Designing a nanobody against an Oligoflexus dehydratase

The target is a 3-hydroxyacyl-ACP dehydratase from Oligoflexus, or possibly one domain of it, a type of enzyme used in fatty acid synthesis.

Target sequence: MVDFTAKDIVIAADHPCFAGHFPGHPIFPAVAQIDLVLDLLQKHCNQPLTAVEISKAKFPAPIVPGTTIHVAIKRQDQMVTWQILNSDRIYSTGTLKIAVNSSTQLQ

Starting nanobody sequence: QVQLQESGGGLVQAGGSLRLSCAASGSTSSIKSMGWYRQAPGKQRELVAVISSLYKLYADSVKGRFTISRDNAKNTVYLQMDSLRPEDTAVYYCNAYSSRYGGRDYWGQGTQVTVSS

Co-folded model of the target and the binder:
């Protein structure tokens, strides 16, 4: 079982995604949040992910420019849960099934 | 720059099916994921489905009824919409996202889907 939290990540106000998502209502996209979770997982595993299945994903609150977030990740074998949150609220939660076996790619 | 062109919208009876297509052109090698959002009158634009090389993501409201797929040879993504309900009525927008350039969105003009009861 692996448990870690990436703390104090600032979603920069000048992040390129905000111009298109959405004009007048800048929100950090759901796909950007998932990318962040997957990047942290790959870094923690020190291996690239080869497959990801998302079984649940909820986005109950928008992440606006300049928000500081924490990414909490719990892994047991292939099953991963995440939360993106801070002291004010939960921004996203979900469950993933992952594969990290790069030796499968070498067969 | 990436350009997106949607097609396949229209009027359909409840319980029916539609297939939306979105062709991408331009700098398509930078795209990490493509997908669909929708906006019903008086509501905010919401995520419907996303596909990348690693994963697919569906909104809870469409899971099991909608299927996203892609044809890499044509740079085209599809949304197969089955068991349609009146609440699926919306303008459907194709989206492309590139995380390689720090996370940039591209949007199509949208295609109207109307589901009559």
């Amino acid at each position: 079982m692996v448990d870690f939290t990436a703390k104090d990540i600032v979603i920069a106000a000048d992040h390129p995604c905000f111009a298109g998502h959405f004009p007048g209502h800048p929100i950090f996209p759901a796909v950007a949040q998932i990318d962040l979770v997957l990047d942290l997982l790959q870094k923690h595993c020190n291996q690239p992910l080869t497959a990801v299945e998302i079984s649940k994903a909820k986005f109950p609150a928008p992440i606006v420019p300049g928000t500081t977030i924490h990414v909490a990740i719990k892994r047991q074998d292939q099953m991963v849960t995440w939360q993106i949150l801070n002291s004010d609220r939960i921004y996203s939660t979900g469950t993933l099934k992952i594969a990290v076996n790069s030796s499968t790619q070498l067969q | 720059q990436v350009q997106l062109q949607e097609s396949g919208g229209g009027l359909v009876q409840a319980g029916g099916s539609l297939r939306l297509s979105c062709a991408a052109s331009g700098s398509t090698s930078s795209i990490k994921s493509m997908g669909w959002y929708r906006q019903a009158p008086g509501k905010q634009r919401e995520l419907v489905a996303v596909i990348s090389s690693l994963y697919k993501l569906y909104a809870d409201s469409v899971k099991g009824r909608f299927t996203i797929s892609r044809d890499n040879a044509k740079n085209t993504v599809y949304l197969q919409m089955d068991s349609l309900r009146p609440e699926d009525t919306a303008v459907y927008y194709c989206n492309a996202y590139s995380s390689r350039y720090g996370g940039r969105d591209y949007w199509g003009q949208g295609t109207q889907v109307t589901v009559s009861s």

The site spans the target's loop around His21, the helix bearing Val31, Ile34 and Asp35, and the strand through Val52. Both chains are numbered sequentially, without an antibody numbering scheme. All structures and outcomes here are computed predictions, plausible but untested by experiment.

1. The first mutation puts histidine in place of the nanobody's Asp105, a CDR3 residue that rests against the target's Gly20 and His21 and hydrogen-bonds to the latter. Predicted affinity decreases sharply, and the variant has no reliable placement on the target. A rigid, polar ring may fit poorly against this loop.

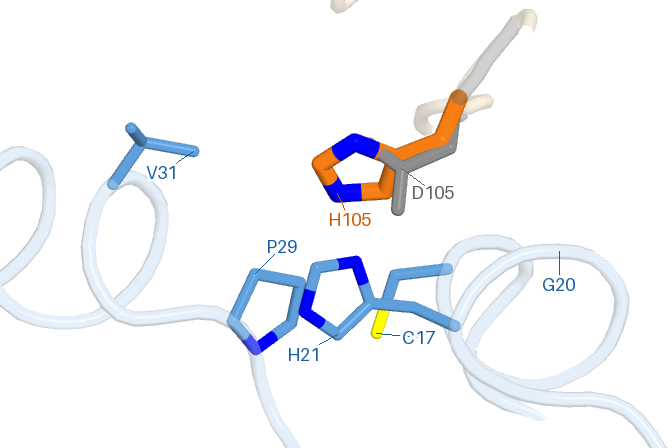
Histidine (orange) in place of Asp105 (gray), overlaid on the earlier pose, with the target's Gly20, His21 and Pro29 in blue. In every panel, a dashed line is a polar contact in that particular model; a bond that most other predictions lack is treated as absent in the text.

2. This trial pairs valine in place of Tyr101, which grazes the target's Pro16, with serine in place of Asp105, the partner of the target's His21. The variant scores far below the running best, still the starting design, and its binding geometry is uncertain. Either CDR3 mutation could be responsible.

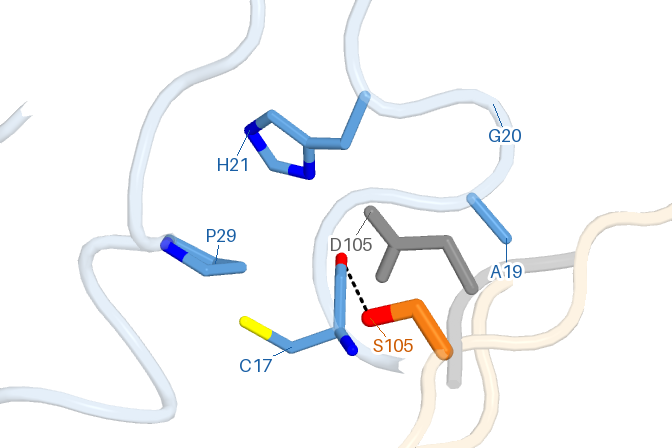
Serine in place of Asp105, near the target's Gly20, His21 and Pro29.

3. In CDR2, phenylalanine goes in place of Leu54, which leans on the target's Thr50 and forms a backbone-to-backbone hydrogen bond with its Val52. The result is a much poorer predicted binder with no convincing pose. An aromatic ring may be too bulky to let the backbones meet.

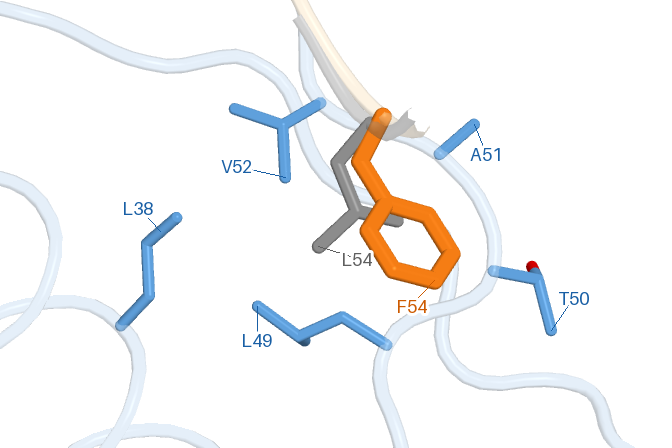
Phenylalanine in place of Leu54, overlaid on the earlier pose beside the target's Thr50 and Val52.

4. Next comes arginine in place of CDR3's Ser99, which only brushes the target's Asp35. Predicted affinity falls steeply, and no dependable complex emerges. Arginine could in principle pair with the acid, but its long side chain may not fit here.

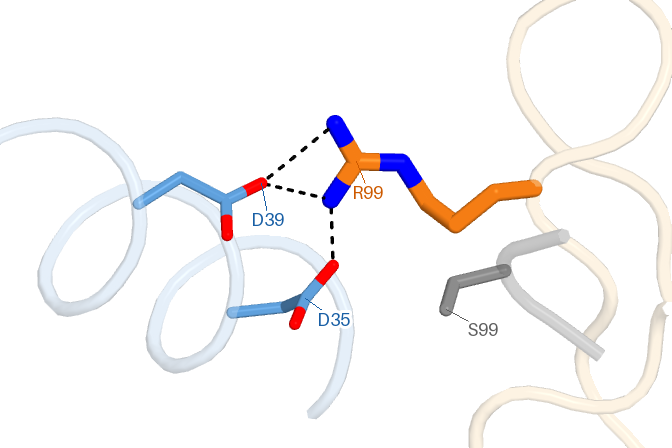
Arginine in place of Ser99, with the target's Asp35 and Asp39.

5. Serine in place of Asp105 is now tried alone, again changing the contact with the target's Gly20 and His21. It scores far below the running best, without a trustworthy pose. This mutation is thus enough to explain trial 2. Serine probably gives up aspartate's interactions while offering too little surface in exchange.

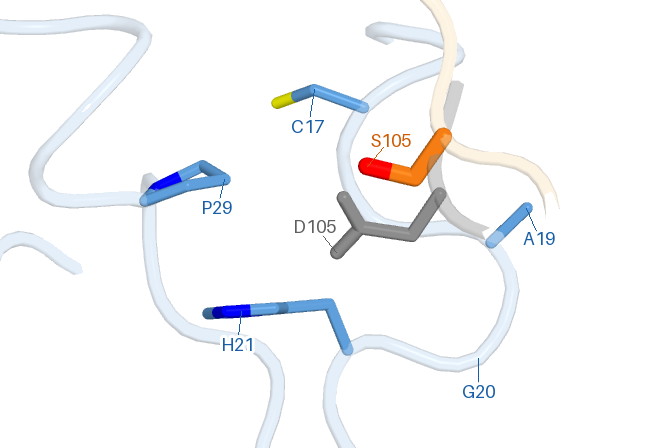
Serine in place of Asp105, facing the target's Cys17, Gly20 and His21.

6. Two CDR3 mutations come together: histidine in place of Tyr101 and tyrosine in place of Arg104. The old residues lightly touch the target's Pro16 and Cys17, respectively. Predicted affinity is essentially unchanged, and the starting design stays. Tyr104 settles against Pro16 while His101 only skims it, so the added packing brings no evident net benefit.

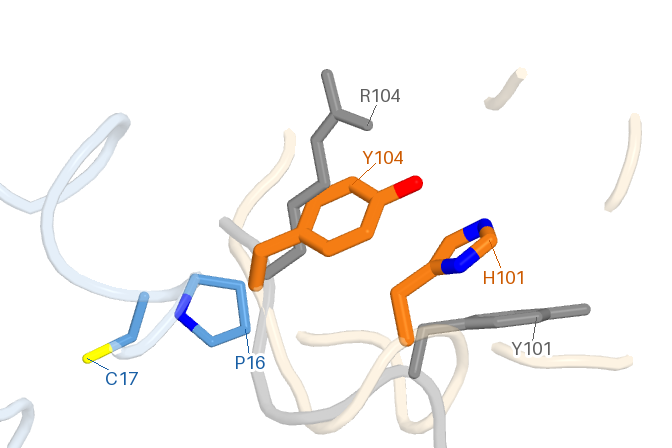
Tyrosine in place of Arg104 and histidine in place of Tyr101, by the target's Pro16 and Cys17.

7. Tryptophan is tried in place of Leu54, the CDR2 residue lying along the target's Thr50 and Val52. This is a far poorer predicted binder, and its position on the target is unresolved. Together with phenylalanine, it suggests that large rings disturb the pairing with the strand.

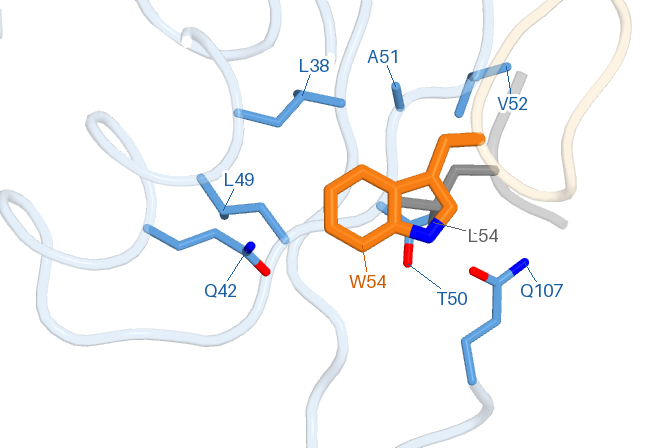
Tryptophan in place of Leu54, with the target's Leu38, Thr50 and Val52.

8. This variant has valine in place of CDR2's Leu57, which contacts the target's Ile34 and Ile54, and leucine in place of CDR3's Gly103, whose backbone hydrogen-bonds to that of the target's Cys17. Predicted affinity decreases greatly, leaving no credible pose. Valine may fall short of the isoleucines, or leucine may strain a turn that needs glycine; the trial cannot separate these.

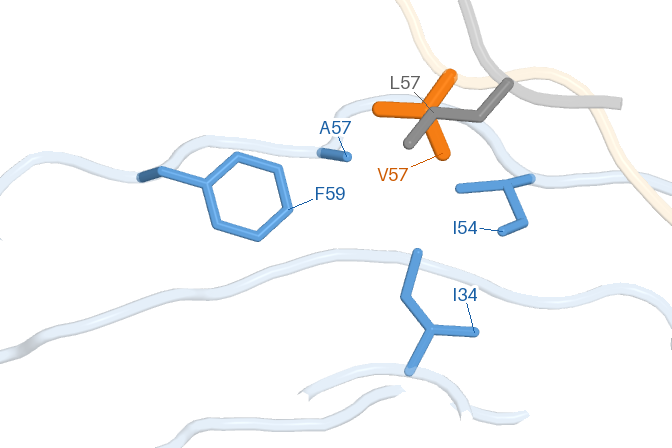
Valine in place of Leu57, near the target's Ile34 and Ile54.

9. Here isoleucine goes in place of Leu54, beside the target's Thr50 and Val52, and glycine in place of Tyr101, at the edge of its Pro16. The pair scores above the starting design and becomes the running best. The nanobody's Ile54 keeps the packing and the backbone bond, and Gly101 still barely reaches Pro16, so the contacts do not explain the gain. Isoleucine's preference for strands might help, but neither mutation can be credited alone.

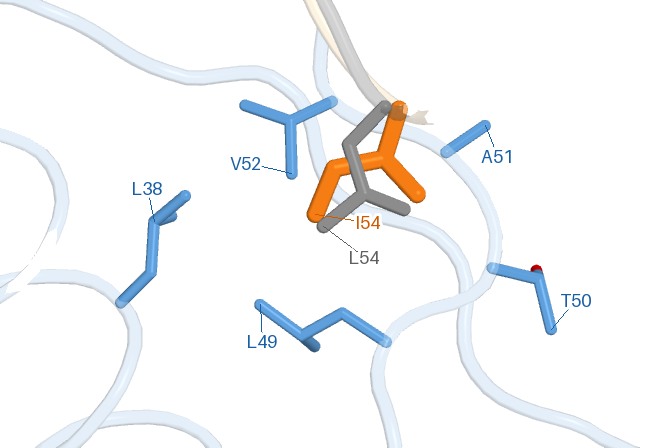
Isoleucine in place of Leu54, alongside the target's Leu49, Thr50, Ala51 and Val52.

10. Arginine is introduced in place of both Lys32 and Asp105. In the running best, CDR1's Lys32 forms a salt bridge with the target's Asp35, and Asp105 hydrogen-bonds to the target's His21. Predicted affinity drops heavily, with no settled pose. The first mutation preserves charge while the second reverses it and adds length, making it the likelier, though unproven, cause.

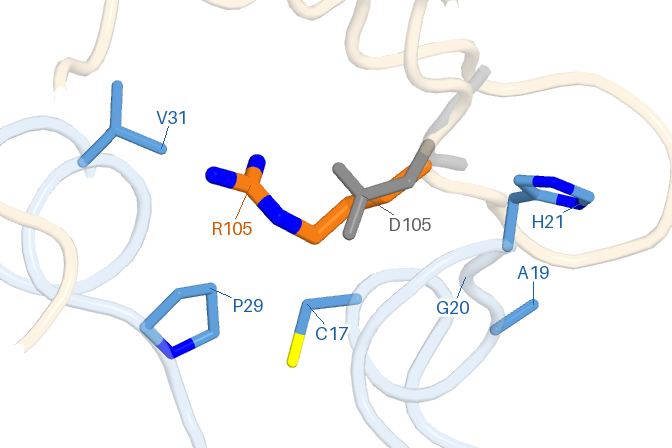
Arginine in place of Asp105, near the target's Gly20, His21 and Pro29.

11. Leucine in place of Asp105 again alters the residue that touches and hydrogen-bonds to the target's His21. Predicted affinity increases, and the mutation is carried forward. Leu105 loses the hydrogen bond but packs against both His21 and the target's Pro29. Elsewhere, the nanobody's Tyr97 gains packing and a hydrogen bond with Asp35, its Trp107 closes onto Gly20, and its Leu57 leaves the target's Ile54. Leucine branches like aspartate but is nonpolar, so this spot probably rewards that shape and hydrophobic contact, a combination histidine, serine and arginine lack.

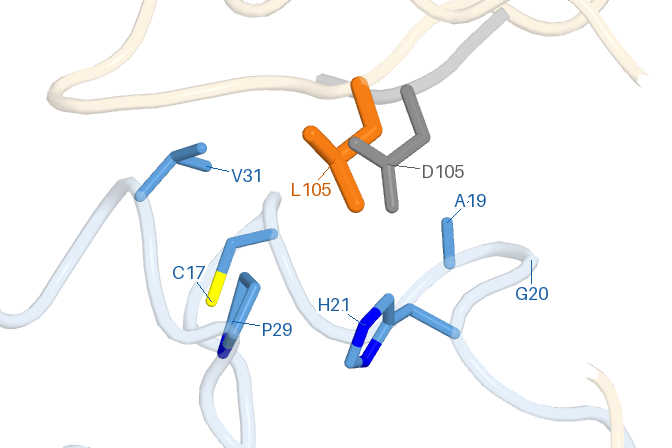
Leucine in place of Asp105, with the target's Cys17, His21 and Pro29.

12. In CDR1, histidine goes in place of Ser33, which has only slight contact with the target's Val31. The variant is a much poorer predicted binder and cannot be placed with confidence. A lightly touching residue may still have little room to grow.

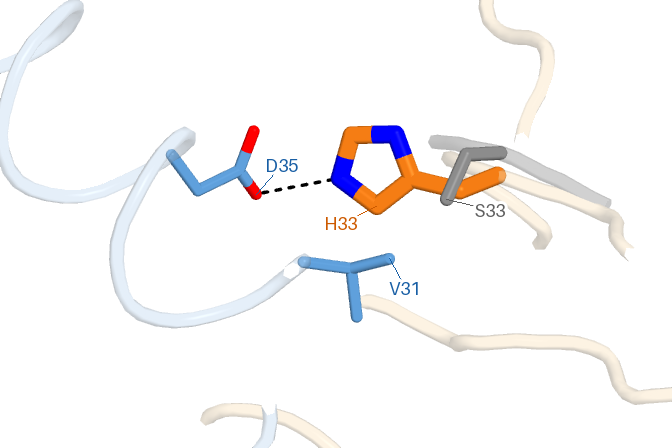
Histidine in place of Ser33, near the target's Val31 and Asp35.

13. Lysine is then tried in place of the same Ser33, next to the target's Val31. It scores well below the running best, with no reliable pose. A flexible chain fares as badly as a ring, suggesting that space is tight or that large polar groups suit this nonpolar neighbor poorly.

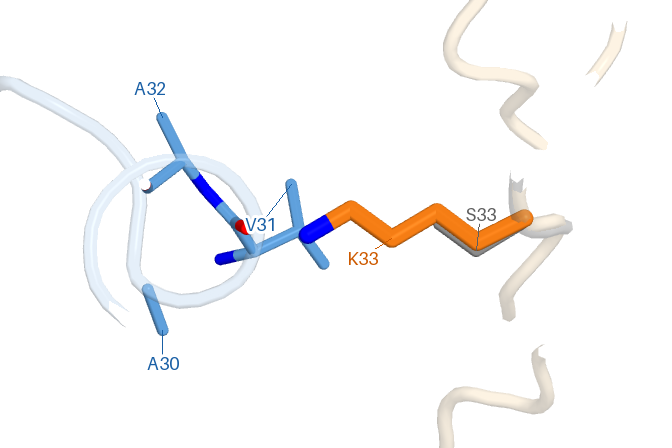
Lysine in place of Ser33, overlaid on the earlier pose by the target's Ala30, Val31 and Ala32.

14. Back in CDR3, isoleucine goes in place of Gly101, which just reaches the target's Pro16. Predicted affinity decreases markedly. Ile101 touches Pro16 just as lightly, while the nanobody's Trp107 loses its packing on Gly20. Size alone is an unlikely cause, since tyrosine and histidine were accommodated earlier; branching close to the backbone may instead distort the loop.

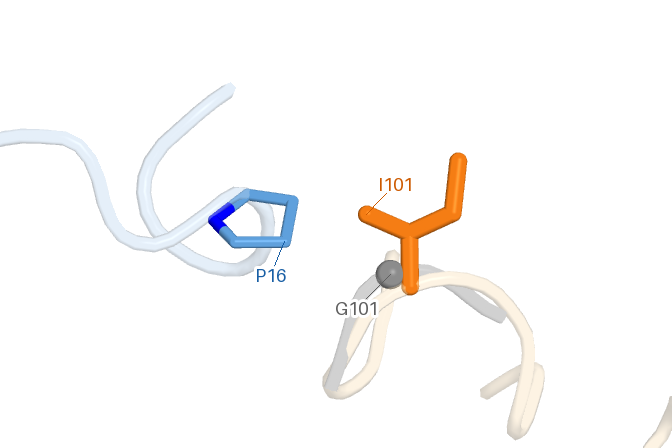
Isoleucine in place of Gly101, beside the target's Pro16.

15. This trial puts aspartate in place of CDR2's Tyr55, whose ring lies among the target's Ile34, Leu38, Val52 and Ile54. The variant scores far below the running best, and its pose is in doubt. A short, charged side chain would leave this hydrophobic patch unfilled and be costly to bury.

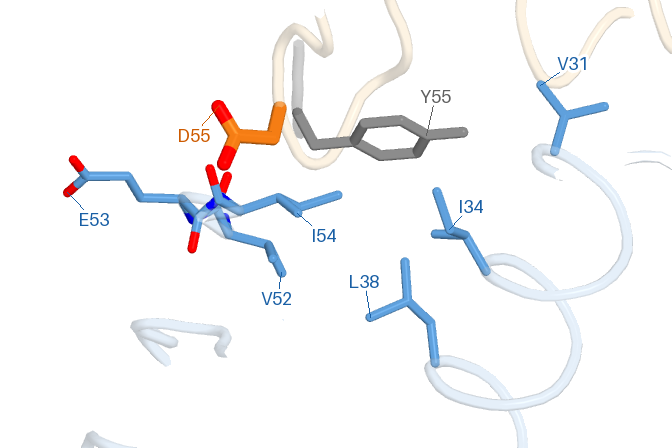
Aspartate in place of Tyr55, overlaid on the earlier pose among the target's Ile34, Leu38, Val52 and Ile54.

16. Tryptophan in place of Tyr55 probes the same patch of Ile34, Leu38, Val52 and Ile54 on the target. It gives a better predicted binder and is kept. Trp55 retains these partners except Leu38. The nanobody's framework Gln44 gains a hydrogen bond to His25, while its Tyr97 loses the one to Asp35. The broader ring may cover the nonpolar surface better, although the contacts alone do not establish this.

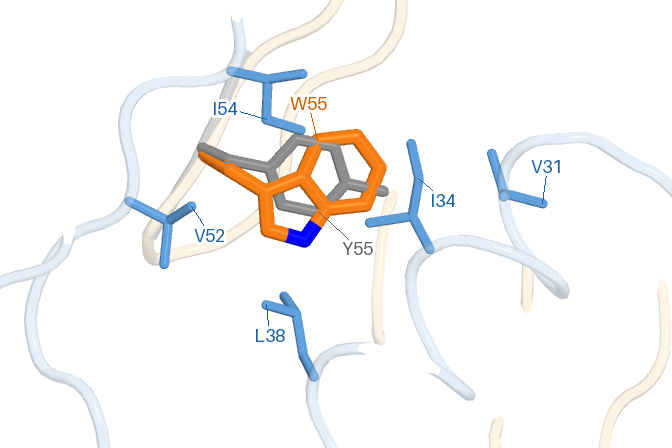
Tryptophan in place of Tyr55, with the target's Ile34, Leu38, Val52 and Ile54.

17. Glycine in place of Ser33, which grazes the target's Val31, is combined with asparagine in place of CDR3's Tyr97, which covers the target's Val31, Ala32 and Asp35. Predicted affinity decreases severely, and no clear pose remains. Losing the ring against the helix is a plausible cause, but glycine may contribute too.

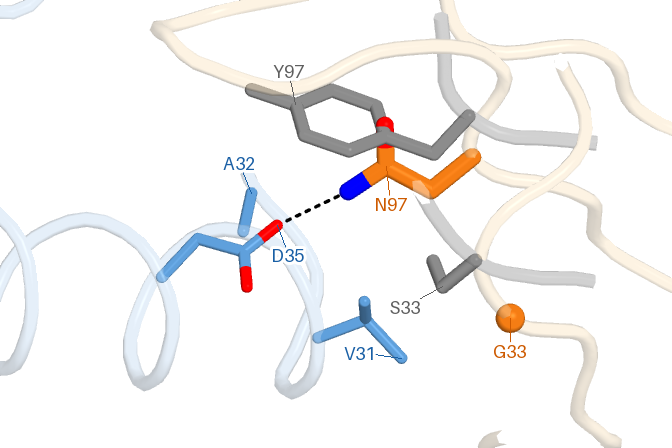
Asparagine in place of Tyr97 and glycine in place of Ser33, near the target's Val31, Ala32 and Asp35.

The best design overall comes from trial 16 and carries Ile54, Trp55, Gly101 and Leu105. It scores far above the starting nanobody, and its interface is predicted with confidence.

Final nanobody sequence: QVQLQESGGGLVQAGGSLRLSCAASGSTSSIKSMGWYRQAPGKQRELVAVISSIWKLYADSVKGRFTISRDNAKNTVYLQMDSLRPEDTAVYYCNAYSSRGGGRLYWGQGTQVTVSS

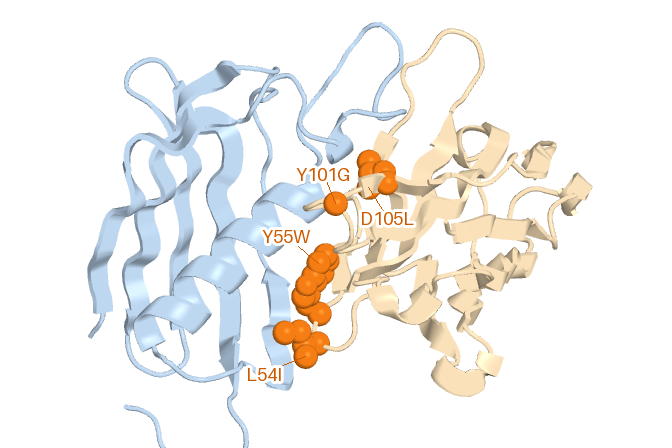
The whole final complex, with the target pale blue, the nanobody pale orange and the mutated side chains as orange spheres.

Against this target, the predictions favor nonpolar side chains of the right shape. Nanobody position 55 wants a large aromatic over the target's Ile34, Val52 and Ile54. Position 54 suits an aliphatic residue that preserves the backbone bond to Val52, and position 105 prefers leucine against the target's Cys17, His21 and Pro29.

The modelled interface also rests on nanobody residues that were never mutated alone. Tyr97 and Val50 cover the target's helix, Gly103 pairs with the backbone of Cys17, and framework residues Tyr37, Arg45 and Trp107 hold the loop from Gly20 to Phe22. Lys32 and Asp60 form salt bridges with the target's Asp35 and Lys58, respectively.

In the nanobody, the predictions argue for keeping serine at 33 and 99 rather than enlarging them, and for avoiding aromatic rings at 54, aspartate at 55, isoleucine at 101, and histidine, serine or probably arginine at 105.